# Editing a minibinder against a carboxypeptidase

Our target is a D-alanyl-D-alanine carboxypeptidase from Bacteroidota: MIYKVFLLFLIVWSAVGQEQSFDEAQLLGKKNMALEGAEYQLLSEVIQAFEKMKKAALLVGIDIKVVSGFRSYERQRAIWNRKYKANRQAGLSPEENIQKIIEYSTLPGTSRHHWGTEIDIIDGTIESQGDVLLAEKFHEGGPYEPLRIWLEENAATFGFICAYPDQLQRTGFNYEPWHYSYAPLSRPLYRAYLDIDLKRVLTDSDLEGSSYLTKHFLDRYKTSHIMGIHPALK

Our starting binder has 83 residues: QERRLTYRERRYRALAALMRGQLSADEYRAELQAARDDADDDDDDDDSGAANRAFRRFARAVYRTLLARGKITEDEYESLLRL

Structure prediction before any mutation:
């Protein structure tokens, strides 16, 4: 009896562990996916959910505008390489360079925006000057404070969760009141992503500084930054 | 008019109209009072404390933004905060 229960437990565990399988190229932003949208592109189900949320916000006078959606591996690598070259010319060592870049940017292949499930959003009824993705614009009379309050109360109804909330025990990227993730699709993608060997995938001869991305650094980056998200997205 | 709007529905519609400039601060206050006067005491249909806190939190963000954009005066802002 005991060994039968043990075998049944192992069989069930194995079957559950095999339900969610994704192409690694998709997880890294290297695959041509069936994305939809004009100015910013997203997975079809994400667009459908966003349009429902947008309609609900319009009833209270907020016109939610997407300013960023899907990003490819190549686009993120180009951004990284530009910053790395500029910092190298400014005299930073390779290690200092990498640390400085990750304060403001993801390593290519590690952005949630590679999945087509993420939106960076503002209130489109308000004309803005300069950088709109600043946390202070979402607080204390800033132009997007009503949007932030509305999202905190309502976004989850439409499947959207703030990826990098202002929570005391969260590690990794800074608070991003504009960044919402479509949880029904991003959760299985996140779980599949955790199995990626970052050292292998970031051994890229076209990625500046890749030889300095040590296994120790990447293990910490995974734990602190990749996993430093809202618990409802896990 | 096929269905009566609830107290909450009327409040959020009035607030949206204030945001769009379709109601003045005075017209907005009058609409909130009318919605309260018309509300059925027996049909308050949620944890009314939680619903009222949610509305106030959102409304006060709107008032702050309207003040910062110069769409209402400081006197109007202070009056709206007392609602």
């Amino acid at each position: 009896m005991i060994y039968k229960v043990f075998l049944l437990f192992l069989i069930v565990w194995s079957a559950v562990g095999q339900e969610q399988s994704f192409d690694e190229a998709q997880l890294l932003g290297k695959k041509n996916m069936a994305l939809e949208g004009a100015e910013y592109q997203l997975l079809s189900e994400v667009i459908q959910a966003f349009e429902k949320m947008k309609k609900a916000a319009l009833l209270v006078g907020i016109d939610i505008k997407v300013v960023s959606g899907f990003r490819s591996y190549e686009r993120q690598r180009a951004i990284w390489n530009r910053k790395y070259k500029a910092n190298r010319q400014a005299g930073l060592s390779p290690e200092e360079n990498i640390q400085k870049i990750i304060e403001y940017s993801t390593l290519p292949g590690t952005s949630r925006h590679h999945w087509g499930t993420e939106i960076d959003i503002i209130d489109g009824t308000i004309e803005s000057q300069g950088d709109v993705l600043l946390a202070e614009k979402f607080h204390e009379g800033g132009p997007y404070e009503p949007l932030r309050i509305w999202l905190e109360e309502n976004a989850a109804t439409f499947g959207f969760i703030c990826a990098y909330p202002d929570q005391l025990q969260r590690t990794g990227f800074n608070y991003e009141p504009w960044h919402y993730s479509y949880a029904p699709l991003s959760r299985p993608l996140y779980r599949a992503y955790l199995d990626i060997d970052l050292k292998r995938v970031l051994t890229d001869s076209d990625l500046e500084g890749s030889s300095y991305l040590t296994k120790h650094f990447l293990d910490r980056y995974k734990t602190s930054h990749i996993m430093g998200i809202h618990p409802a997205l896990k | 008019q096929e269905r009566r709007l609830t107290y909450r529905e009327r409040r959020y519609r009035a607030l949206a109209a204030l945001m769009r400039g379709q109601l003045s601060a005075d017209e907005y206050r009058a609409e909130l009072q009318a919605a309260r006067d018309d509300a059925d005491d027996d049909d308050d249909d949620d944890d009314s404390g939680a619903a009222n806190r949610a509305f106030r939190r959102f409304a006060r963000a709107v008032y702050r933004t309207l003040l910062a954009r110069g769409k209402i005066t400081e006197d109007e802002y202070e009056s709206l905060l007392r609602l």

The site on the target is a hydrophobic patch of V60, I62, P146, I149 and W150, bordered by acidic E145, E152 and E153 and a loop containing G141 and G142. The binder meets it with helices 1 and 4.

Nothing here is measured; structures and outcomes alike are computed predictions. We compare each variant with its parent, the best design so far.

## 1. Positions 58 and 62

We begin on binder helix 4, with F to Y at position 58 and V to I at position 62. F58 contacts the whole hydrophobic patch, and V62 touches target P146.

The change seems to hurt predicted binding badly, leaving no reliable placement. Burying tyrosine's hydroxyl may be costly, though neither edit is isolated.

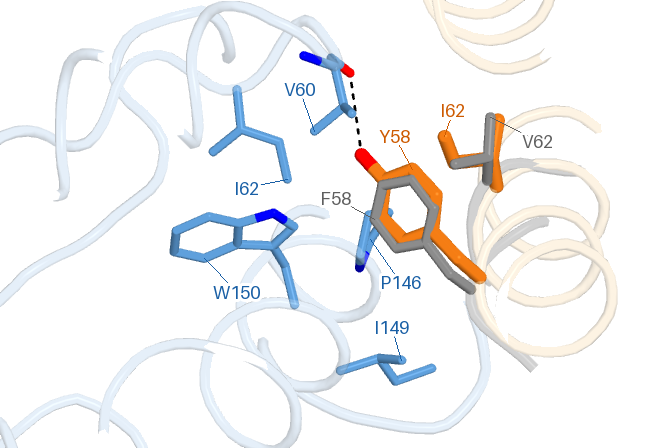
Y58 and I62 on the binder (orange, old side chains gray), with target V60, I62, P146, I149 and W150 (blue). In every panel, a dashed line is a polar contact in that particular model; a bond that most other predictions lack is treated as absent in the text.

## 2. Positions 12 and 57

Next come Y to F at position 12 and R to K at position 57. Y12 touches target V60. R57 rests on target I149, near R148, and forms salt bridges with E152 and E153.

Carrying both, the binder is predicted to bind far worse than the parent. Its position becomes uncertain, suggesting that the lost hydroxyl, arginine's broad charged tip, or both matter.

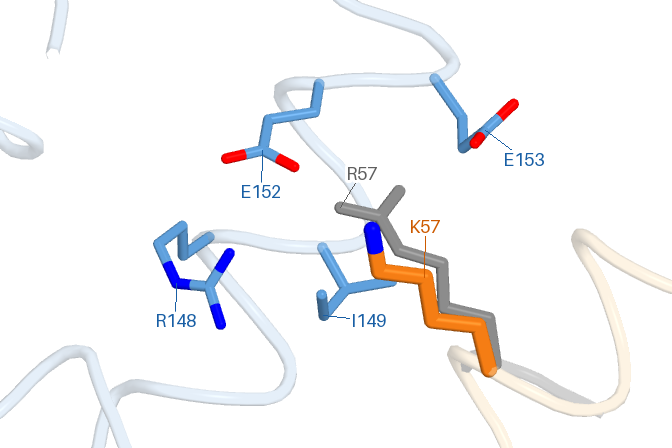
R to K at position 57, overlaid on the parent's pose, with target R148, I149, E152 and E153.

## 3. Position 57

Now take R to T at position 57 alone, replacing that same bridging arginine.

Swapping in threonine is expected to leave a much weaker binder. No dependable complex emerges; a short, neutral side chain presumably cannot replace the salt bridges.

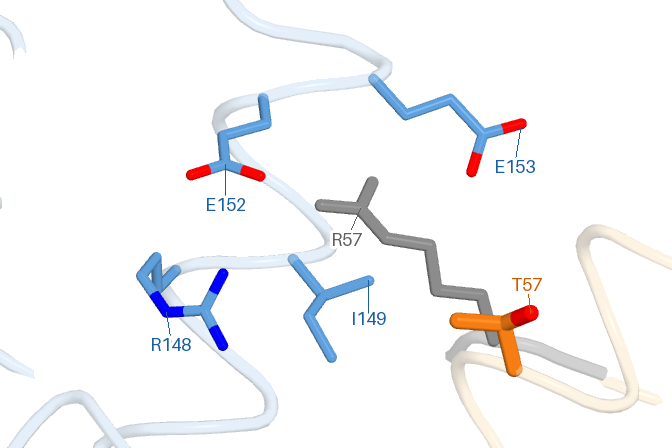
R to T at position 57, with target R148, I149, E152 and E153.

## 4. Positions 58 and 64

This variant combines F to M at position 58, over the patch, with R to P at position 64, where arginine pairs with target E145.

It would seem that these edits leave predicted affinity far lower, with no clear binding mode. Losing the ring, losing the salt bridge or kinking the helix could each contribute.

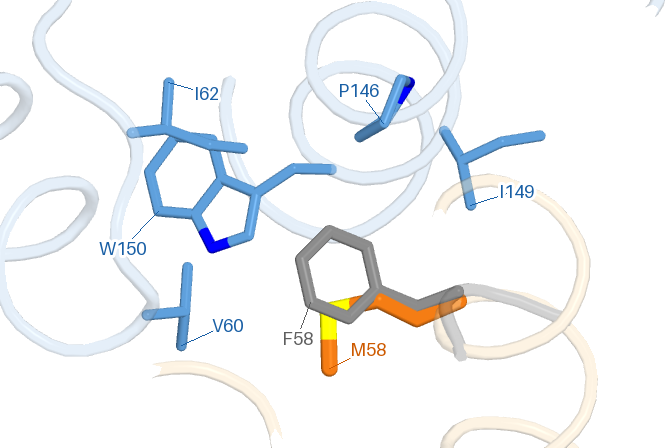
F to M at position 58, overlaid on the parent's pose, with target V60, I62, P146, I149 and W150.

## 5. Position 64

Consider R to Y at position 64, changing only the partner of target E145.

If this edit is made, modelled binding is likely to be much poorer. The binder cannot be placed reliably, which suggests that this acidic edge needs a positive charge.

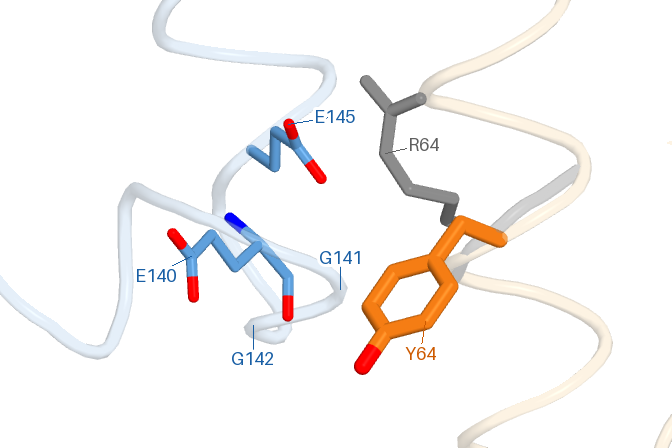
R to Y at position 64, overlaid on the parent's pose, with target E140, G141, G142 and E145.

## 6. Positions 20 and 57

Here we have R to P at position 20 and R to L at position 57. R20 grazes target G61, while R57 bridges two target glutamates.

The change seems to hurt predicted binding severely, and the interface is unresolved. Leucine cannot form salt bridges, and proline may distort helix 1.

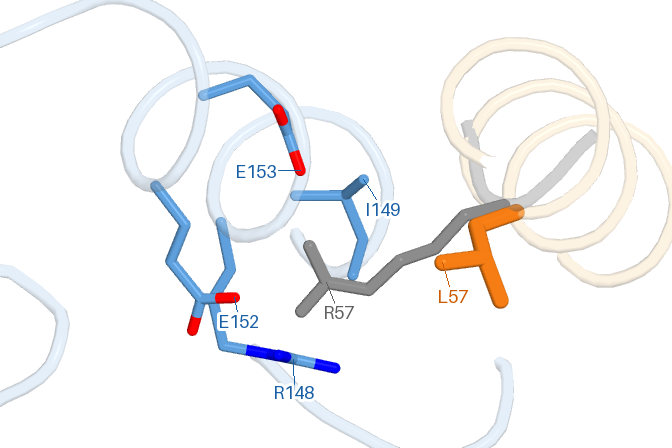
R to L at position 57, overlaid on the parent's pose, with target R148, I149, E152 and E153.

## 7. Position 54

Next is A to K at position 54, where alanine just brushes target E153.

Carrying lysine, the binder is predicted to bind better than the parent. The contact stays marginal, so longer-range attraction to the acidic edge is a plausible reason. This becomes the parent.

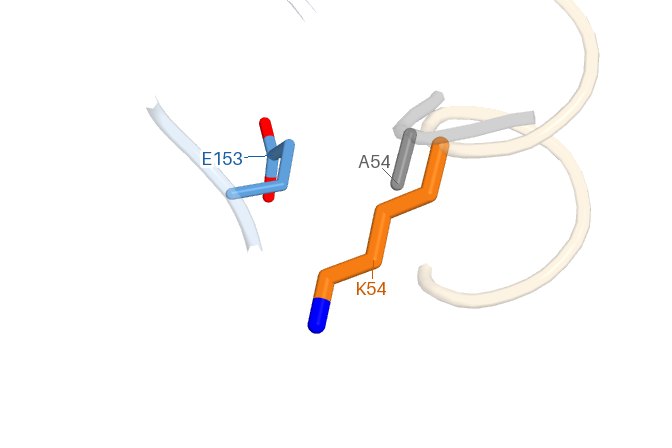
A to K at position 54, with target E153.

## 8. Positions 58 and 61

We pair F to Y at position 58, over the patch, with A to L at position 61. A61 sits against target E145, P146 and I149.

Swapping these in is expected to leave a far weaker binder. No trustworthy placement remains, perhaps because the added bulk crowds a close fit.

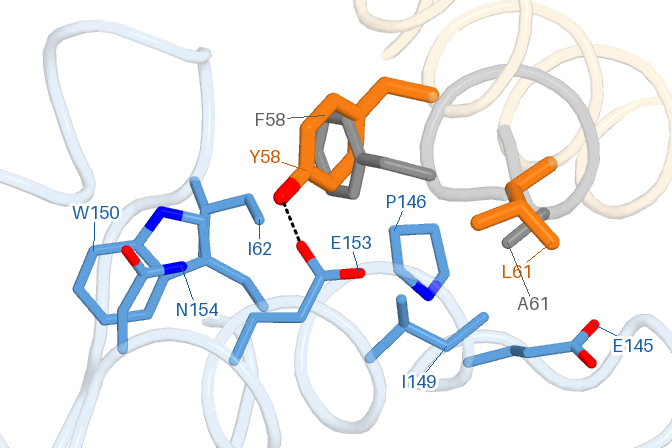
Binder edits Y58 and L61, with target I62, E145, P146, I149, W150, E153 and N154.

## 9. Positions 61 and 69

Now come A to F at position 61 and R to G at position 69. A61 nestles against target E145, P146 and I149; R69 skims target I126.

It would seem that predicted affinity ends up much lower, without a settled complex. The ring may not fit, and glycine may loosen the helix.

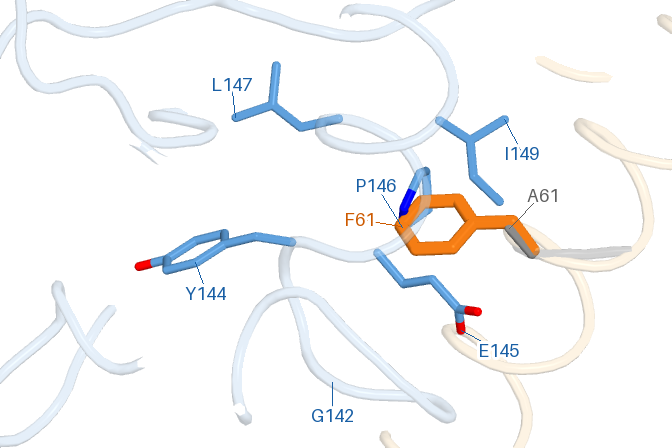
A to F at position 61, overlaid on the parent's pose, with target residues including E145, P146 and I149.

## 10. Positions 16 and 57

Take A to Y at position 16, which contacts target V60, with R to L at position 57, the partner of target E152 and E153.

If both are made, modelled binding is likely to be far poorer. The arrangement becomes uncertain, possibly through crowding at position 16, lost salt bridges, or both.

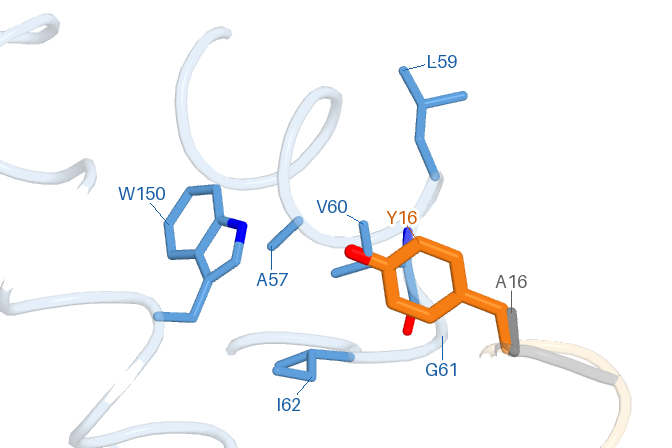
A to Y at position 16, overlaid on the parent's pose, with target residues including V60, G61 and W150.

## 11. Position 19

The edit here is M to I at position 19, which lies against target G61.

The change seems to hurt predicted binding greatly. Yet I19 keeps that contact, and binder R20 gains a hydrogen bond to the backbone of target L58. The contacts do not explain the loss.

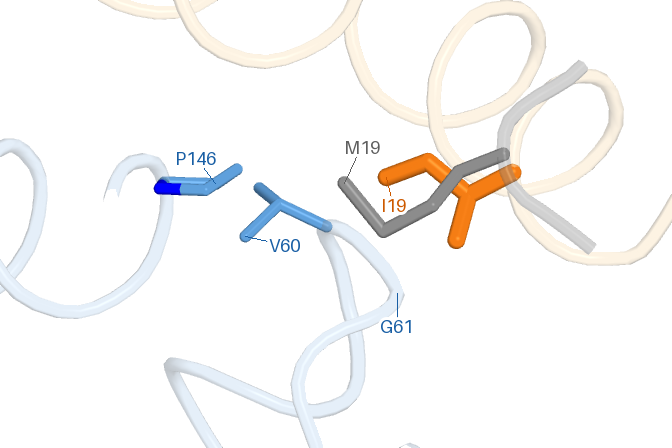
M to I at position 19, with target V60, G61 and P146.

## 12. Positions 8 and 74

We turn to R to N at position 8, in helix 1, and E to R at position 74, in helix 5. Neither old residue consistently contacts the target.

Carrying both, the binder is predicted to bind better, and becomes the parent. The new residues make no lasting contact either, so any explanation, such as altered charge distribution, is speculative.

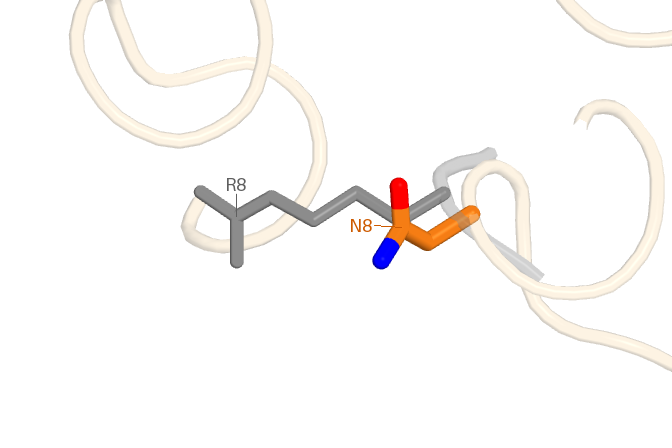
R to N at position 8, with no target residue near enough to draw.

## 13. Positions 12 and 58

Next are Y to V at position 12 and F to V at position 58. Both rings touch target V60, and F58 spans the rest of the patch.

Swapping in valines is expected to leave a much weaker binder. No convincing complex forms, probably because valine covers less surface and suits helices poorly.

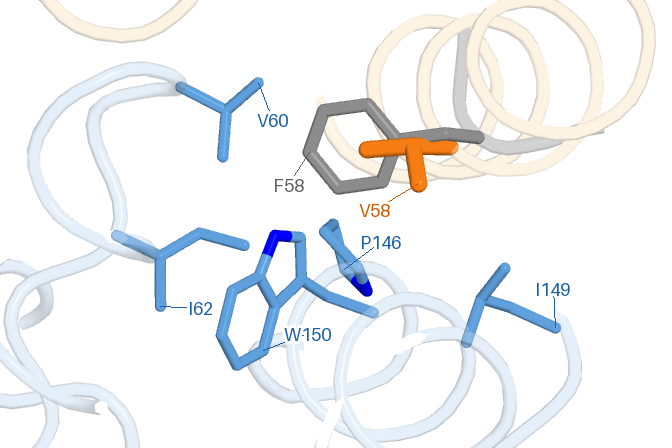
F to V at position 58, with target V60, I62, P146, I149 and W150.

## 14. Positions 58 and 61

Now try F to L at position 58, over the patch, and A to L at position 61, against target E145 and P146.

It would seem that the leucines leave predicted affinity far lower. The binder has no reliable position, suggesting that shape matters beyond hydrophobicity.

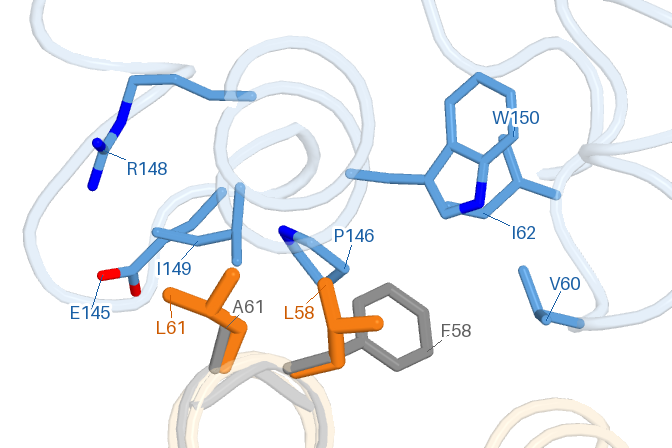
Binder edits L58 and L61, overlaid on the parent's pose, with target residues including V60, E145, P146 and W150.

## 15. Positions 62 and 65

This variant has V to I at position 62 and T to N at position 65. Both old residues touch target P146, and T65 hydrogen-bonds to the backbone of target G142.

With these edits, modelled binding is likely to be poorer. Both still touch P146, but N65 bonds to the backbone of target P143 instead, and binder R20 gains a bond to that of target L58. The larger side chains may fit less neatly.

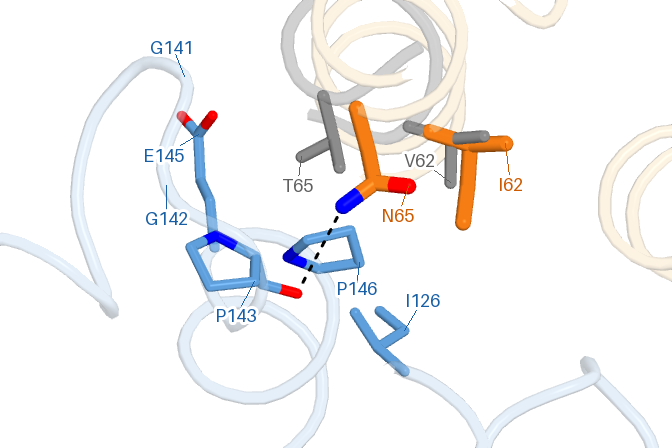
Binder edits I62 and N65, with target I126, G141, G142, P143, E145 and P146.

## 16. Positions 57 and 68

Consider R to H at position 57, the bridging arginine, with A to S at position 68, which meets target G141.

The change seems to hurt predicted binding sharply. S68 keeps its contact, and H57 still touches target I149, but both salt bridges vanish, which is the likelier cause.

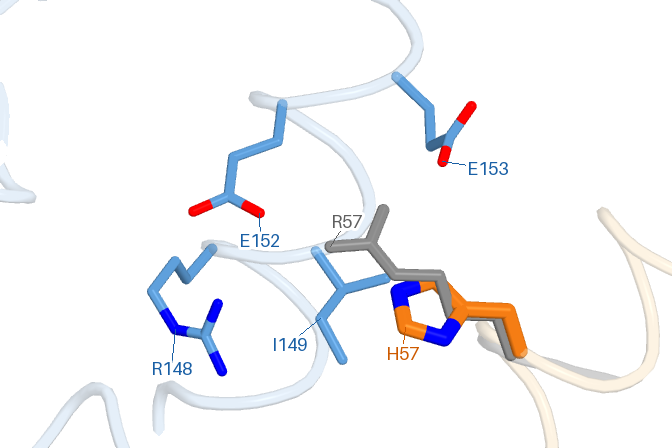
R to H at position 57, with target R148, I149, E152 and E153.

## 17. Position 19

Here is M to L at position 19, beside target G61.

Carrying leucine, the binder is predicted to bind about like the parent. L19 preserves the contact, apparently an adequate nonpolar substitute, but the parent stays.

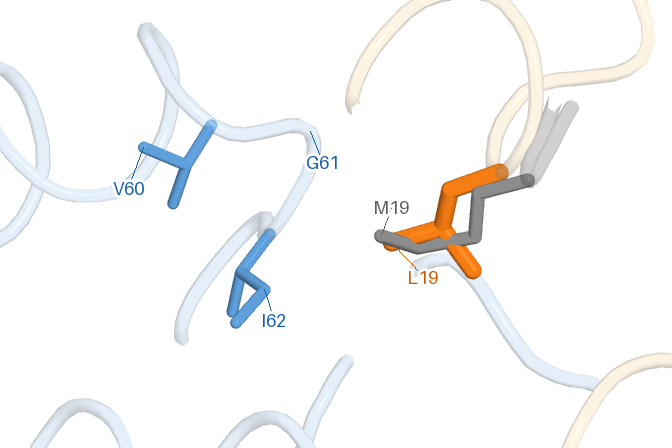
M to L at position 19, with target V60, G61 and I62.

## 18. Positions 15 and 19

We combine L to I at position 15 with M to I at position 19. L15 has no persistent target contact, while M19 touches target G61.

Swapping in both is expected to leave a stronger binder, and we keep them. I15 grazes target V60 and I19 retains target G61. Binder R20 hydrogen-bonds to the backbone of target L58, and binder R69 settles against target I126. Since I19 alone hurts an earlier parent, its effect may depend on I15 or on the edits at 8 and 74.

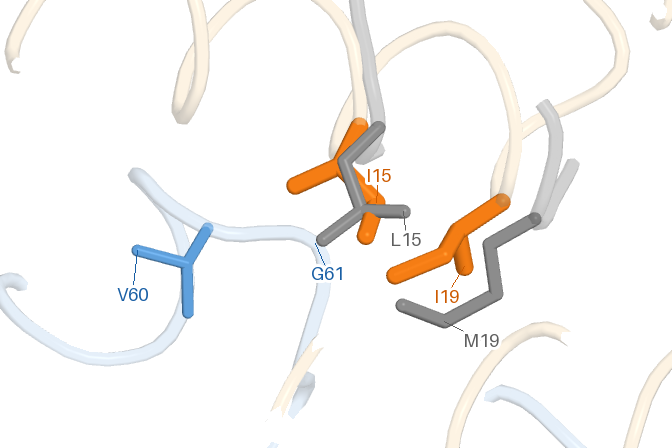
Binder edits I15 and I19, with target V60 and G61.

## What this target wants

The best design, predicted to bind far better than the start, carries N8, I15, I19, K54 and R74: QERRLTYNERRYRAIAALIRGQLSADEYRAELQAARDDADDDDDDDDSGAANRKFRRFARAVYRTLLARGKITRDEYESLLRL

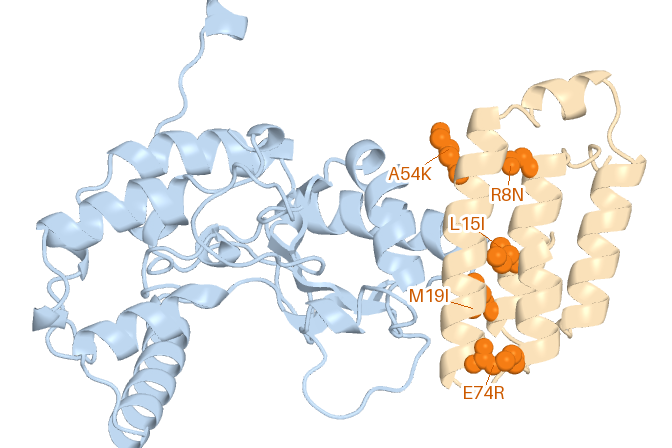
The final complex, with the target pale blue, the binder pale orange and the changed side chains as orange spheres.

The predictions favor keeping the core of binder helix 4: phenylalanine at 58 on the hydrophobic patch, small A61 and compact V62 against target P146, and T65 bonding to the loop backbone. These positions change only in paired edits, so their individual roles are inferred.

At the target's acidic edge, single edits support positive charge on the binder: arginine at 57 and 64, and lysine at 54. On helix 1, the predictions favor Y12 and A16 against target V60, I19 accompanied by I15, and R20 reaching the target backbone.

They argue against replacing binder R57, F58 or R64, adding bulk at 16 or 61, and putting proline or glycine into the contacting helices. The predicted gains come from edits around and beyond an intact core.